Review of a minibinder against a helix-turn-helix DNA-binding domain protein

The surface that the binder came to cover on this helix-turn-helix DNA-binding domain protein was mostly helical, with a few loop residues. It was rich in arginine, interspersed with hydrophobic and acidic side chains.

Target sequence: MDAETETETTAMQQITDQDTARRALNKVRDDLKRAVDSLSDRTDDMRDKVVATRPKGLLTVDEMAQAIKRDRNYVDSIWSAHGETTKGKQTRVPVAEDADPERARFEYESLVNVAADQRRALGLVTTARAERDRVVALVYGSKLLGPSAIAAAVDVDRNHVLRIARKAGVKPVHRTGSKNQYTTTSK

Starting binder, 63 residues: SSSRLYLMAFDLLKYLLVESKDPDNRAQGRELARQLKRRDPALYYEVMDEIKYEIEEEEEEDE

Predicted complex (target, then binder):
Amino acid sequence: MDAETETETTAMQQITDQDTARRALNKVRDDLKRAVDSLSDRTDDMRDKVVATRPKGLLTVDEMAQAIKRDRNYVDSIWSAHGETTKGKQTRVPVAEDADPERARFEYESLVNVAADQRRALGLVTTARAERDRVVALVYGSKLLGPSAIAAAVDVDRNHVLRIARKAGVKPVHRTGSKNQYTTTSK
Amino acid sequence: SSSRLYLMAFDLLKYLLVESKDPDNRAQGRELARQLKRRDPALYYEVMDEIKYEIEEEEEEDE
């Protein structure tokens, strides 16, 4: 019997010991990191397309903002971060009277497409974050690992672990019958 | 890496701007958001978009 066959586990709901808990936490940490890396790549693709589209004179700032479903400030911020934009004067490229409408339509749809890919990647990050939070709450509620060990395993701070558990309805270990005296940040 | 920065920025800004009820935390969150917007506007807008997206999914928790 080889180790790869023995160690293949699909039991994300079967977390029964500390080693299994750490592996499940590490997996959701890594899955979320990969999703964020992909979001970063799709955001770079979208930003690069905005930068490449600007000098063509085919679309106004408003049309580019519409295509990517952002406000004008976002488009302007992309140009400022690129470092090649005119300082203090954002390009107000007028719709050129001789702009080819077929080329403009193509550039608009290309922006729509890269923005759609970026938004899809954002949804996947949200899903991966929710799965991380679910596993954190499961491990915390099972009492297999303390909040500091959980935090280390998913690479967040300890207070974030406690916030995740509270939001999921997992009772804190130190809660007693005493009531809060003020609006406090939770422990 | 940029992934760690994104995750830290999201976690911190969501806590300071949305989850905390402390006015001092909210003021600090707004100032940190302004600083992030100035330094890395693309990261700022991505973080704020995700924060808004999660607020909309959590409609039951009113503020």

All structures and outcomes here were computed, and none was checked by experiment. Each mutant was made from the baseline, the best design up to that point. The starting binder had no reliable pose on the target.

The first mutant changed L to M at position 7 and K to L at position 14, in helix 1, and D to N at position 49, in helix 3: a worse predicted binder. Neither version docked convincingly, so contacts could not explain the difference.

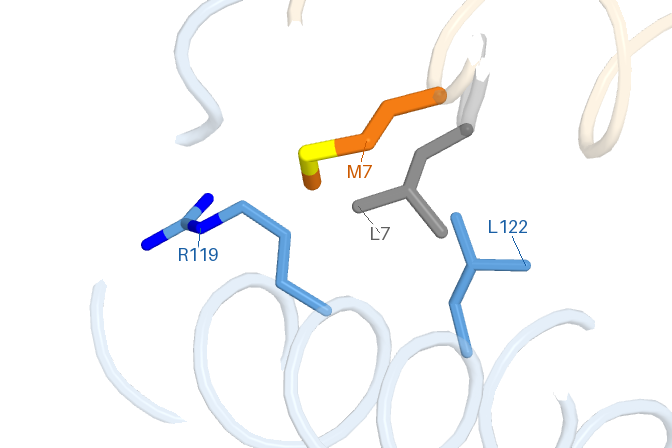
L to M at position 7 near target R119 and L122, with the old binder laid onto the new pose, the old side chain gray, the new one orange and target residues blue. These views use one predicted model apiece and draw its polar contacts as dashes; some don't hold up in repeat predictions, and the text doesn't count them.

Introducing F to L at position 10, A to D at position 42 and Y to E at position 53 lowered predicted affinity. Helix 1 lost an aromatic ring and helix 3 gained negative charge, but the placement stayed too uncertain to interpret.

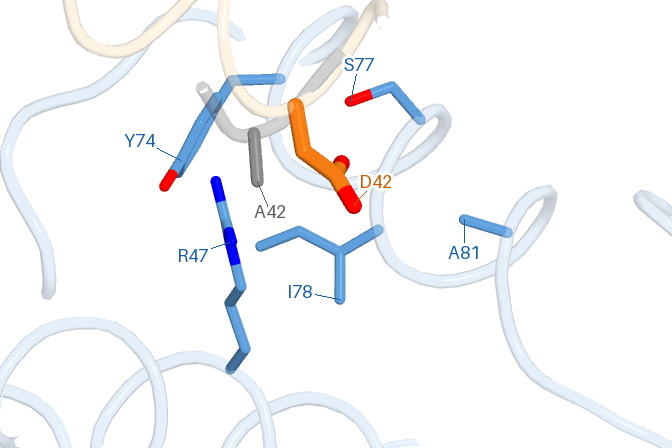
A to D at position 42, with target R47, Y74, S77, I78 and A81.

With D to N at loop position 40, plus Y to F at position 45 and E to G at position 61 in helix 3, binding was expected to be weaker than the baseline's. Again no dependable interface emerged, and the starting design was kept.

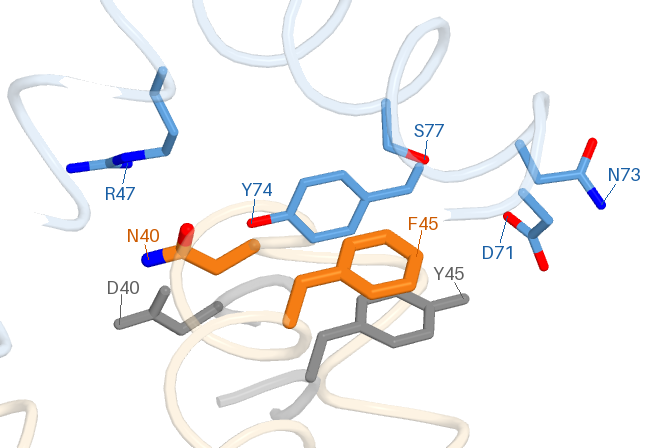
Y to F at position 45 and D to N at position 40, with target R47, D71, N73, Y74 and S77.

Against that baseline, A to L at position 42 was predicted to bind far tighter. A defined pose appeared, with this helix 3 leucine nestled against the target's R47, Y74, S77, I78 and A81, and a backbone hydrogen bond to R47. The larger hydrophobic side chain probably filled a patch that alanine could not, anchoring the helix. This mutant became the baseline.

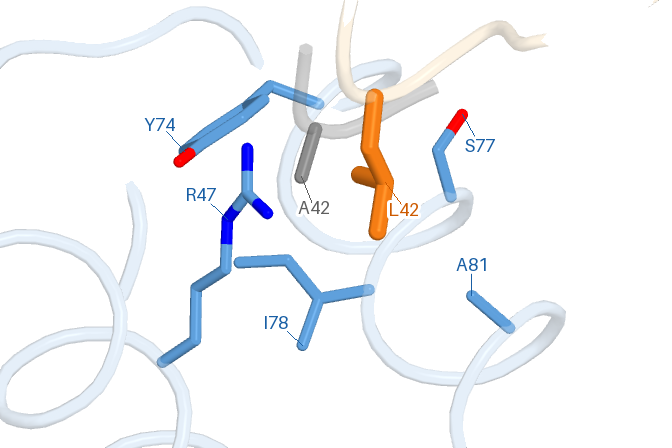
A to L at position 42, with target R47, Y74, S77, I78 and A81.

Next came M to R at position 8, F to K at position 10 and E to D at position 19, all in helix 1: a better predicted binder. Where methionine had made no lasting contact, arginine formed a salt bridge and a hydrogen bond to the target's D155 and leaned on V156. Position 10 still touched target R129, now with a like charge, and position 19 kept its salt bridge to target K167. The arginine was a plausible source of the gain, though it was not isolated. All three mutations were carried forward.

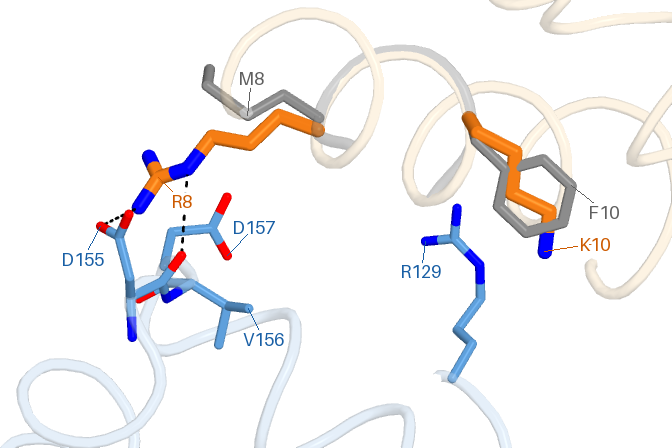
M to R at position 8 and F to K at position 10, with target R129, D155, V156 and D157.

Introducing E to Q at position 50, in helix 3, sharply lowered predicted affinity. The glutamate had rested on the target's L122 and T126 and paired with R129. Glutamine hydrogen-bonded to T126 and the L122 backbone, but the salt bridge disappeared, as did one from binder D11 to R129. Neutral hydrogen bonds apparently could not replace charge pairing around that arginine.

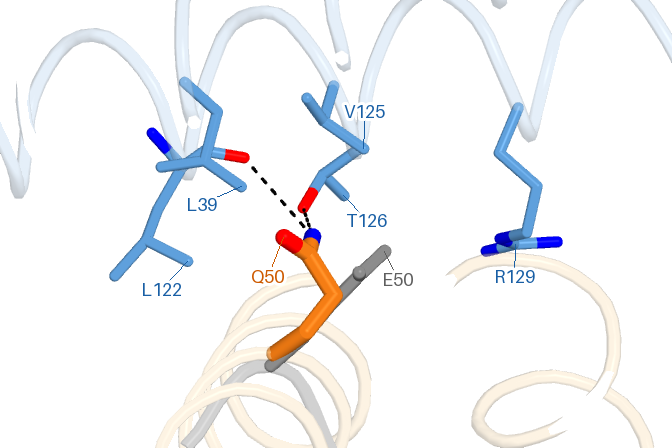
E to Q at position 50, with target L39, L122, V125, T126 and R129.

For Y to F at position 15 and D to E at position 19, together with E to Q at position 50, expected binding was far weaker than the baseline's. The helix 1 mutations preserved their contacts with target R163 and K167. Target R129 again lost binder residues 11 and 50 as salt-bridge partners, and a new pairing with binder E58 did not appear to compensate.

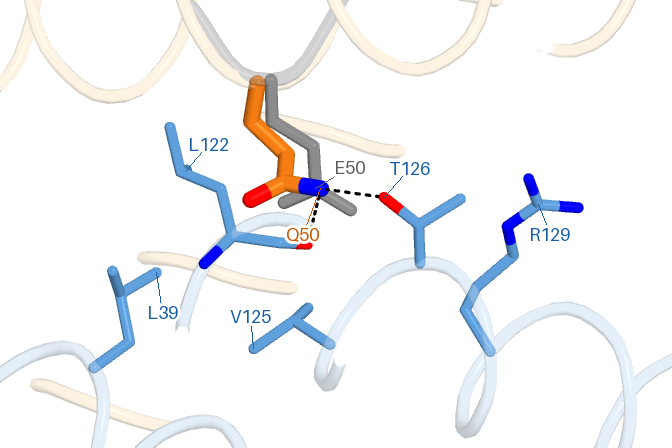
E to Q at position 50 in this triple mutant, with target L39, L122, V125, T126 and R129.

Combining Y to F at position 15, D to A at position 49 and E to Q at position 50 was predicted to bind far more weakly. The pose became unreliable. Binder D49 had bridged the target's R70 and R119, so helix 3 had given up neighbouring acids that both faced arginines.

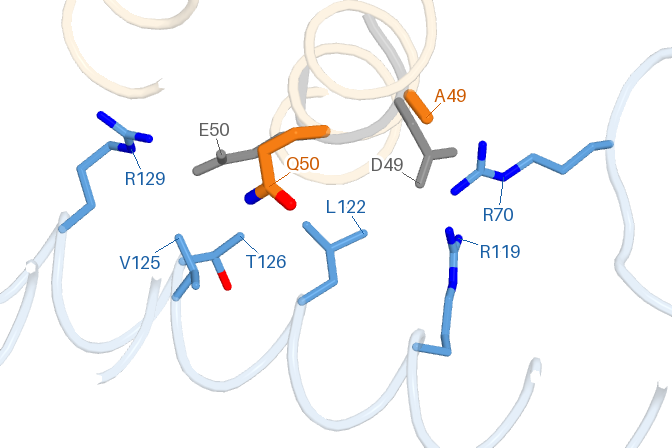
D to A at position 49 and E to Q at position 50, laid onto the earlier pose, with target R70, R119, L122, V125, T126 and R129.

Another mutant carried R to M at position 8, K to Y at position 10 and Y to A at position 53: a much worse predicted binder. Methionine gave up the hold on target D155 and V156, while the new tyrosine still lay against target R129. In helix 3, alanine lost the old ring's contacts with target R119, L122, G123 and T126. The cost could not be assigned to any one mutation.

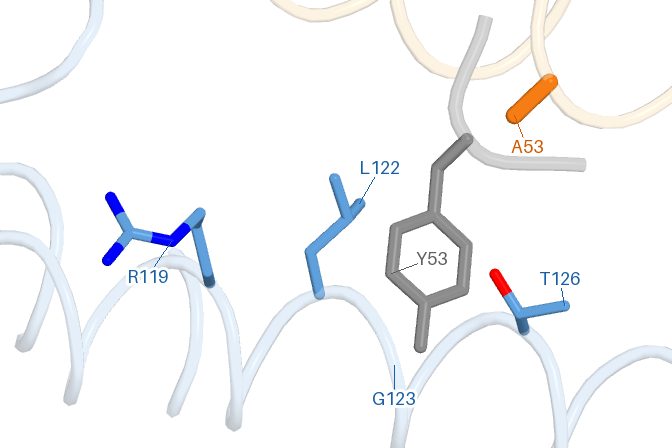
Y to A at position 53, with target R119, L122, G123 and T126.

Introducing Y to F at position 6, L to F at position 7 and E to M at position 56 greatly lowered predicted affinity. No trustworthy pose remained. The original helix 1 pair had covered the target's hydrophobic L32, V36 and L39, and the helix 3 glutamate had paired with target R119. Crowding at position 7, the missing hydroxyl or the lost charge could each have contributed.

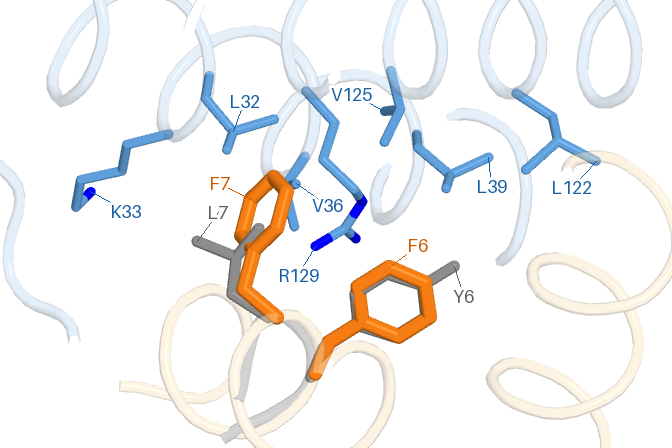
L to F at position 7 and Y to F at position 6, laid onto the earlier pose, with target L32, K33, V36, L39, L122, V125 and R129.

For D to A at position 49 alone, expected binding was much weaker than the baseline's. Alanine could not keep the salt bridges to target R70 and R119, and the docking became uncertain. This baseline seemed to depend on those bridges.

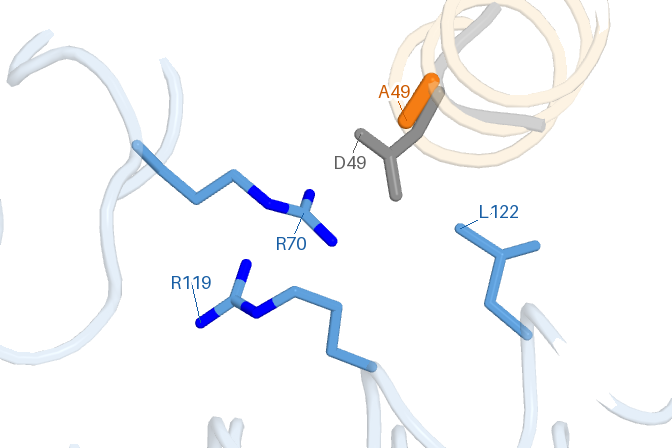
D to A at position 49, with target R70, R119 and L122.

Against the baseline, Y to H at position 6, Y to E at position 53 and E to D at position 58 were together predicted to bind far more weakly. The model no longer placed the binder reliably. The glutamate had only grazed target K167, so the likelier cause was putting more polar groups where tyrosines had covered target V36 and L122.

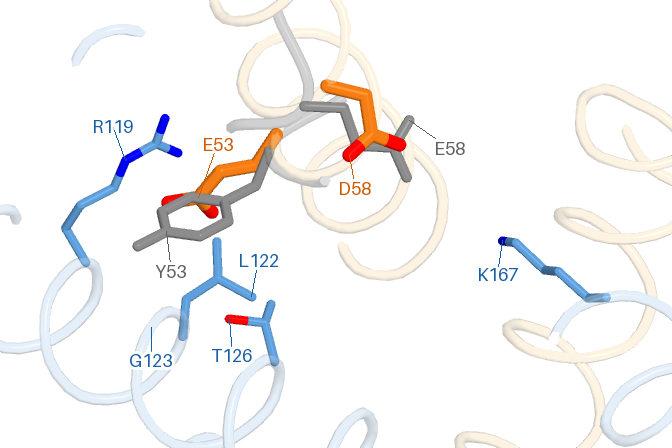
Y to E at position 53 and E to D at position 58, laid onto the earlier pose, with target R119, L122, G123, T126 and K167.

Then came Y to K at position 6, R to F at position 8 and E to S at position 56: a much worse predicted binder. It had no credible pose. The mutations put a charge where tyrosine had met hydrophobic target residues and removed salt-bridge partners of target D155 and R119, any of which might have mattered.

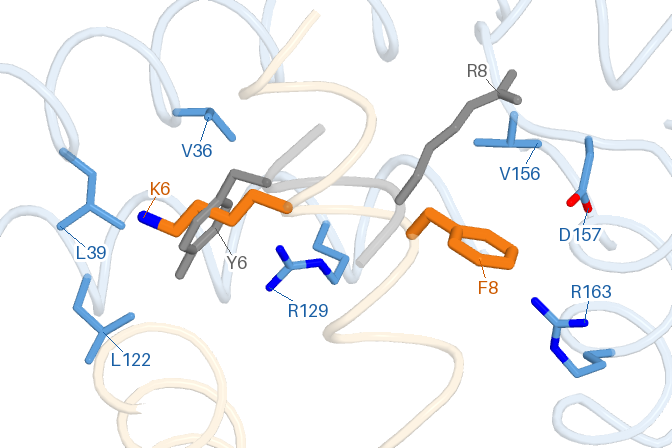
R to F at position 8 and Y to K at position 6, with target V36, L39, L122, R129, V156, D157 and R163.

Introducing S to T at position 3, K to V at position 10 and D to A at position 49 raised predicted affinity. In helix 1, threonine kept serine's hydrogen bond to the target's D37 and added packing against K33 and V36. Valine touched target R129 without lysine's repelling charge. Binder L7 also gained a backbone hydrogen bond to R129, and binder D11 a hydrogen bond to target H160. The alanine only brushed target R70 and L122. Since it had been so costly alone, the helix 1 mutations probably made up for it. All three entered the baseline.

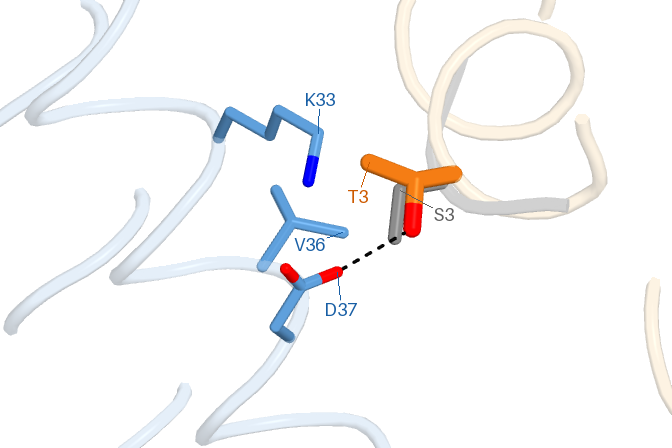
S to T at position 3, with target K33, V36 and D37.

For Y to A at position 53 alone, expected binding was about on par with this new baseline's. The ring's packing on target L122, G123 and T126 shrank to light contact with L122 and T126. Binder E50 traded its salt bridge with target R129 for a hydrogen bond to T126. The contacts did not explain why these losses were tolerated. The tyrosine was kept.

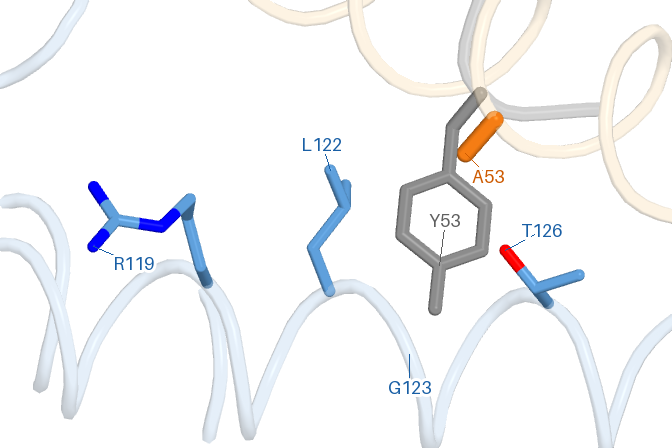
Y to A at position 53 as a single mutation, with target R119, L122, G123 and T126.

A mutant with Y to F at positions 6 and 15 and D to E at position 19 was predicted to bind far more weakly than the baseline. Position 6 moved from target V36 to L122, while positions 15 and 19 let go of target R163 and K167. Binder T3 also lost target K33 and D37. Helix 1 seemed to have shifted, despite the conservative chemistry.

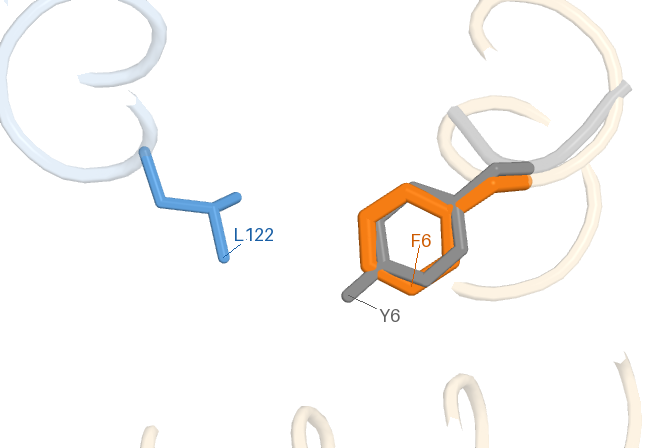
Y to F at position 6 near target L122, with the old binder laid onto the new pose.

R to Y at position 4, L to E at position 42 and E to D at position 57 came next: a much worse predicted binder. The pose was no longer dependable. The helix 1 arginine had paired with target D155, whereas position 57 had made no regular contact. Placing a charge on the patch around target Y74 and I78 probably hurt, though it was not tested separately.

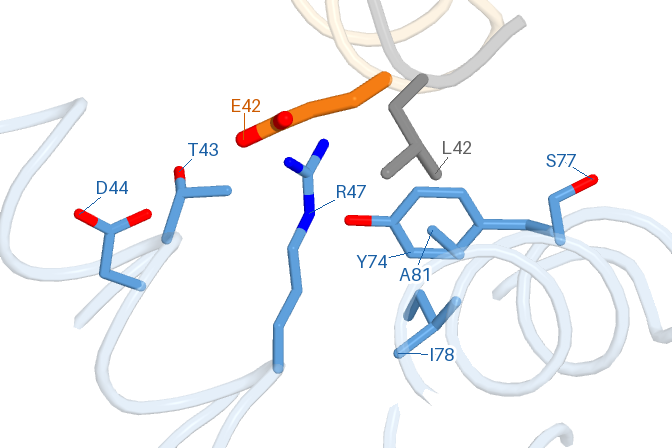
L to E at position 42, laid onto the earlier pose, with target T43, D44, R47, Y74, S77, I78 and A81.

The best design overall carried T3, R8, V10, D19, L42 and A49. It had a confidently modelled interface and was predicted to bind far better than the start.

Final sequence: SSTRLYLRAVDLLKYLLVDSKDPDNRAQGRELARQLKRRDPLLYYEVMAEIKYEIEEEEEEDE

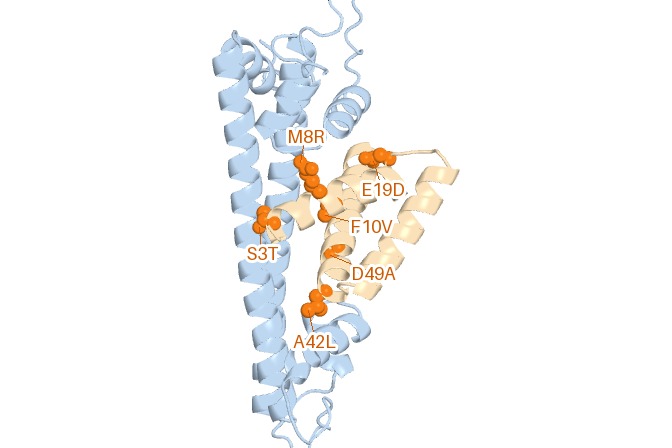
The whole final complex, with the target pale blue, the binder pale orange and side chains that differ from the start as orange spheres.

The predictions favored a hydrophobic anchor surrounded by matched charges. The clearest gain was leucine at binder position 42, against target Y74 and I78. In helix 1, they favored T3, Y6 and L7 around target V36, arginines at positions 4 and 8 facing target D155, and uncharged V10 beside target R129, although that evidence came from combined mutations. Binder acids served the target's basic residues: D11, E50 and E54 at R129, E46 at R47 and R70, and D19 and E58 at K167.

The predictions argued against glutamine at position 50, and every mutant that made position 42 acidic or replaced Y6 also fared worse. Binder Y53 proved dispensable in the best design, while removing D49 was tolerated only alongside the mutations at positions 3 and 10.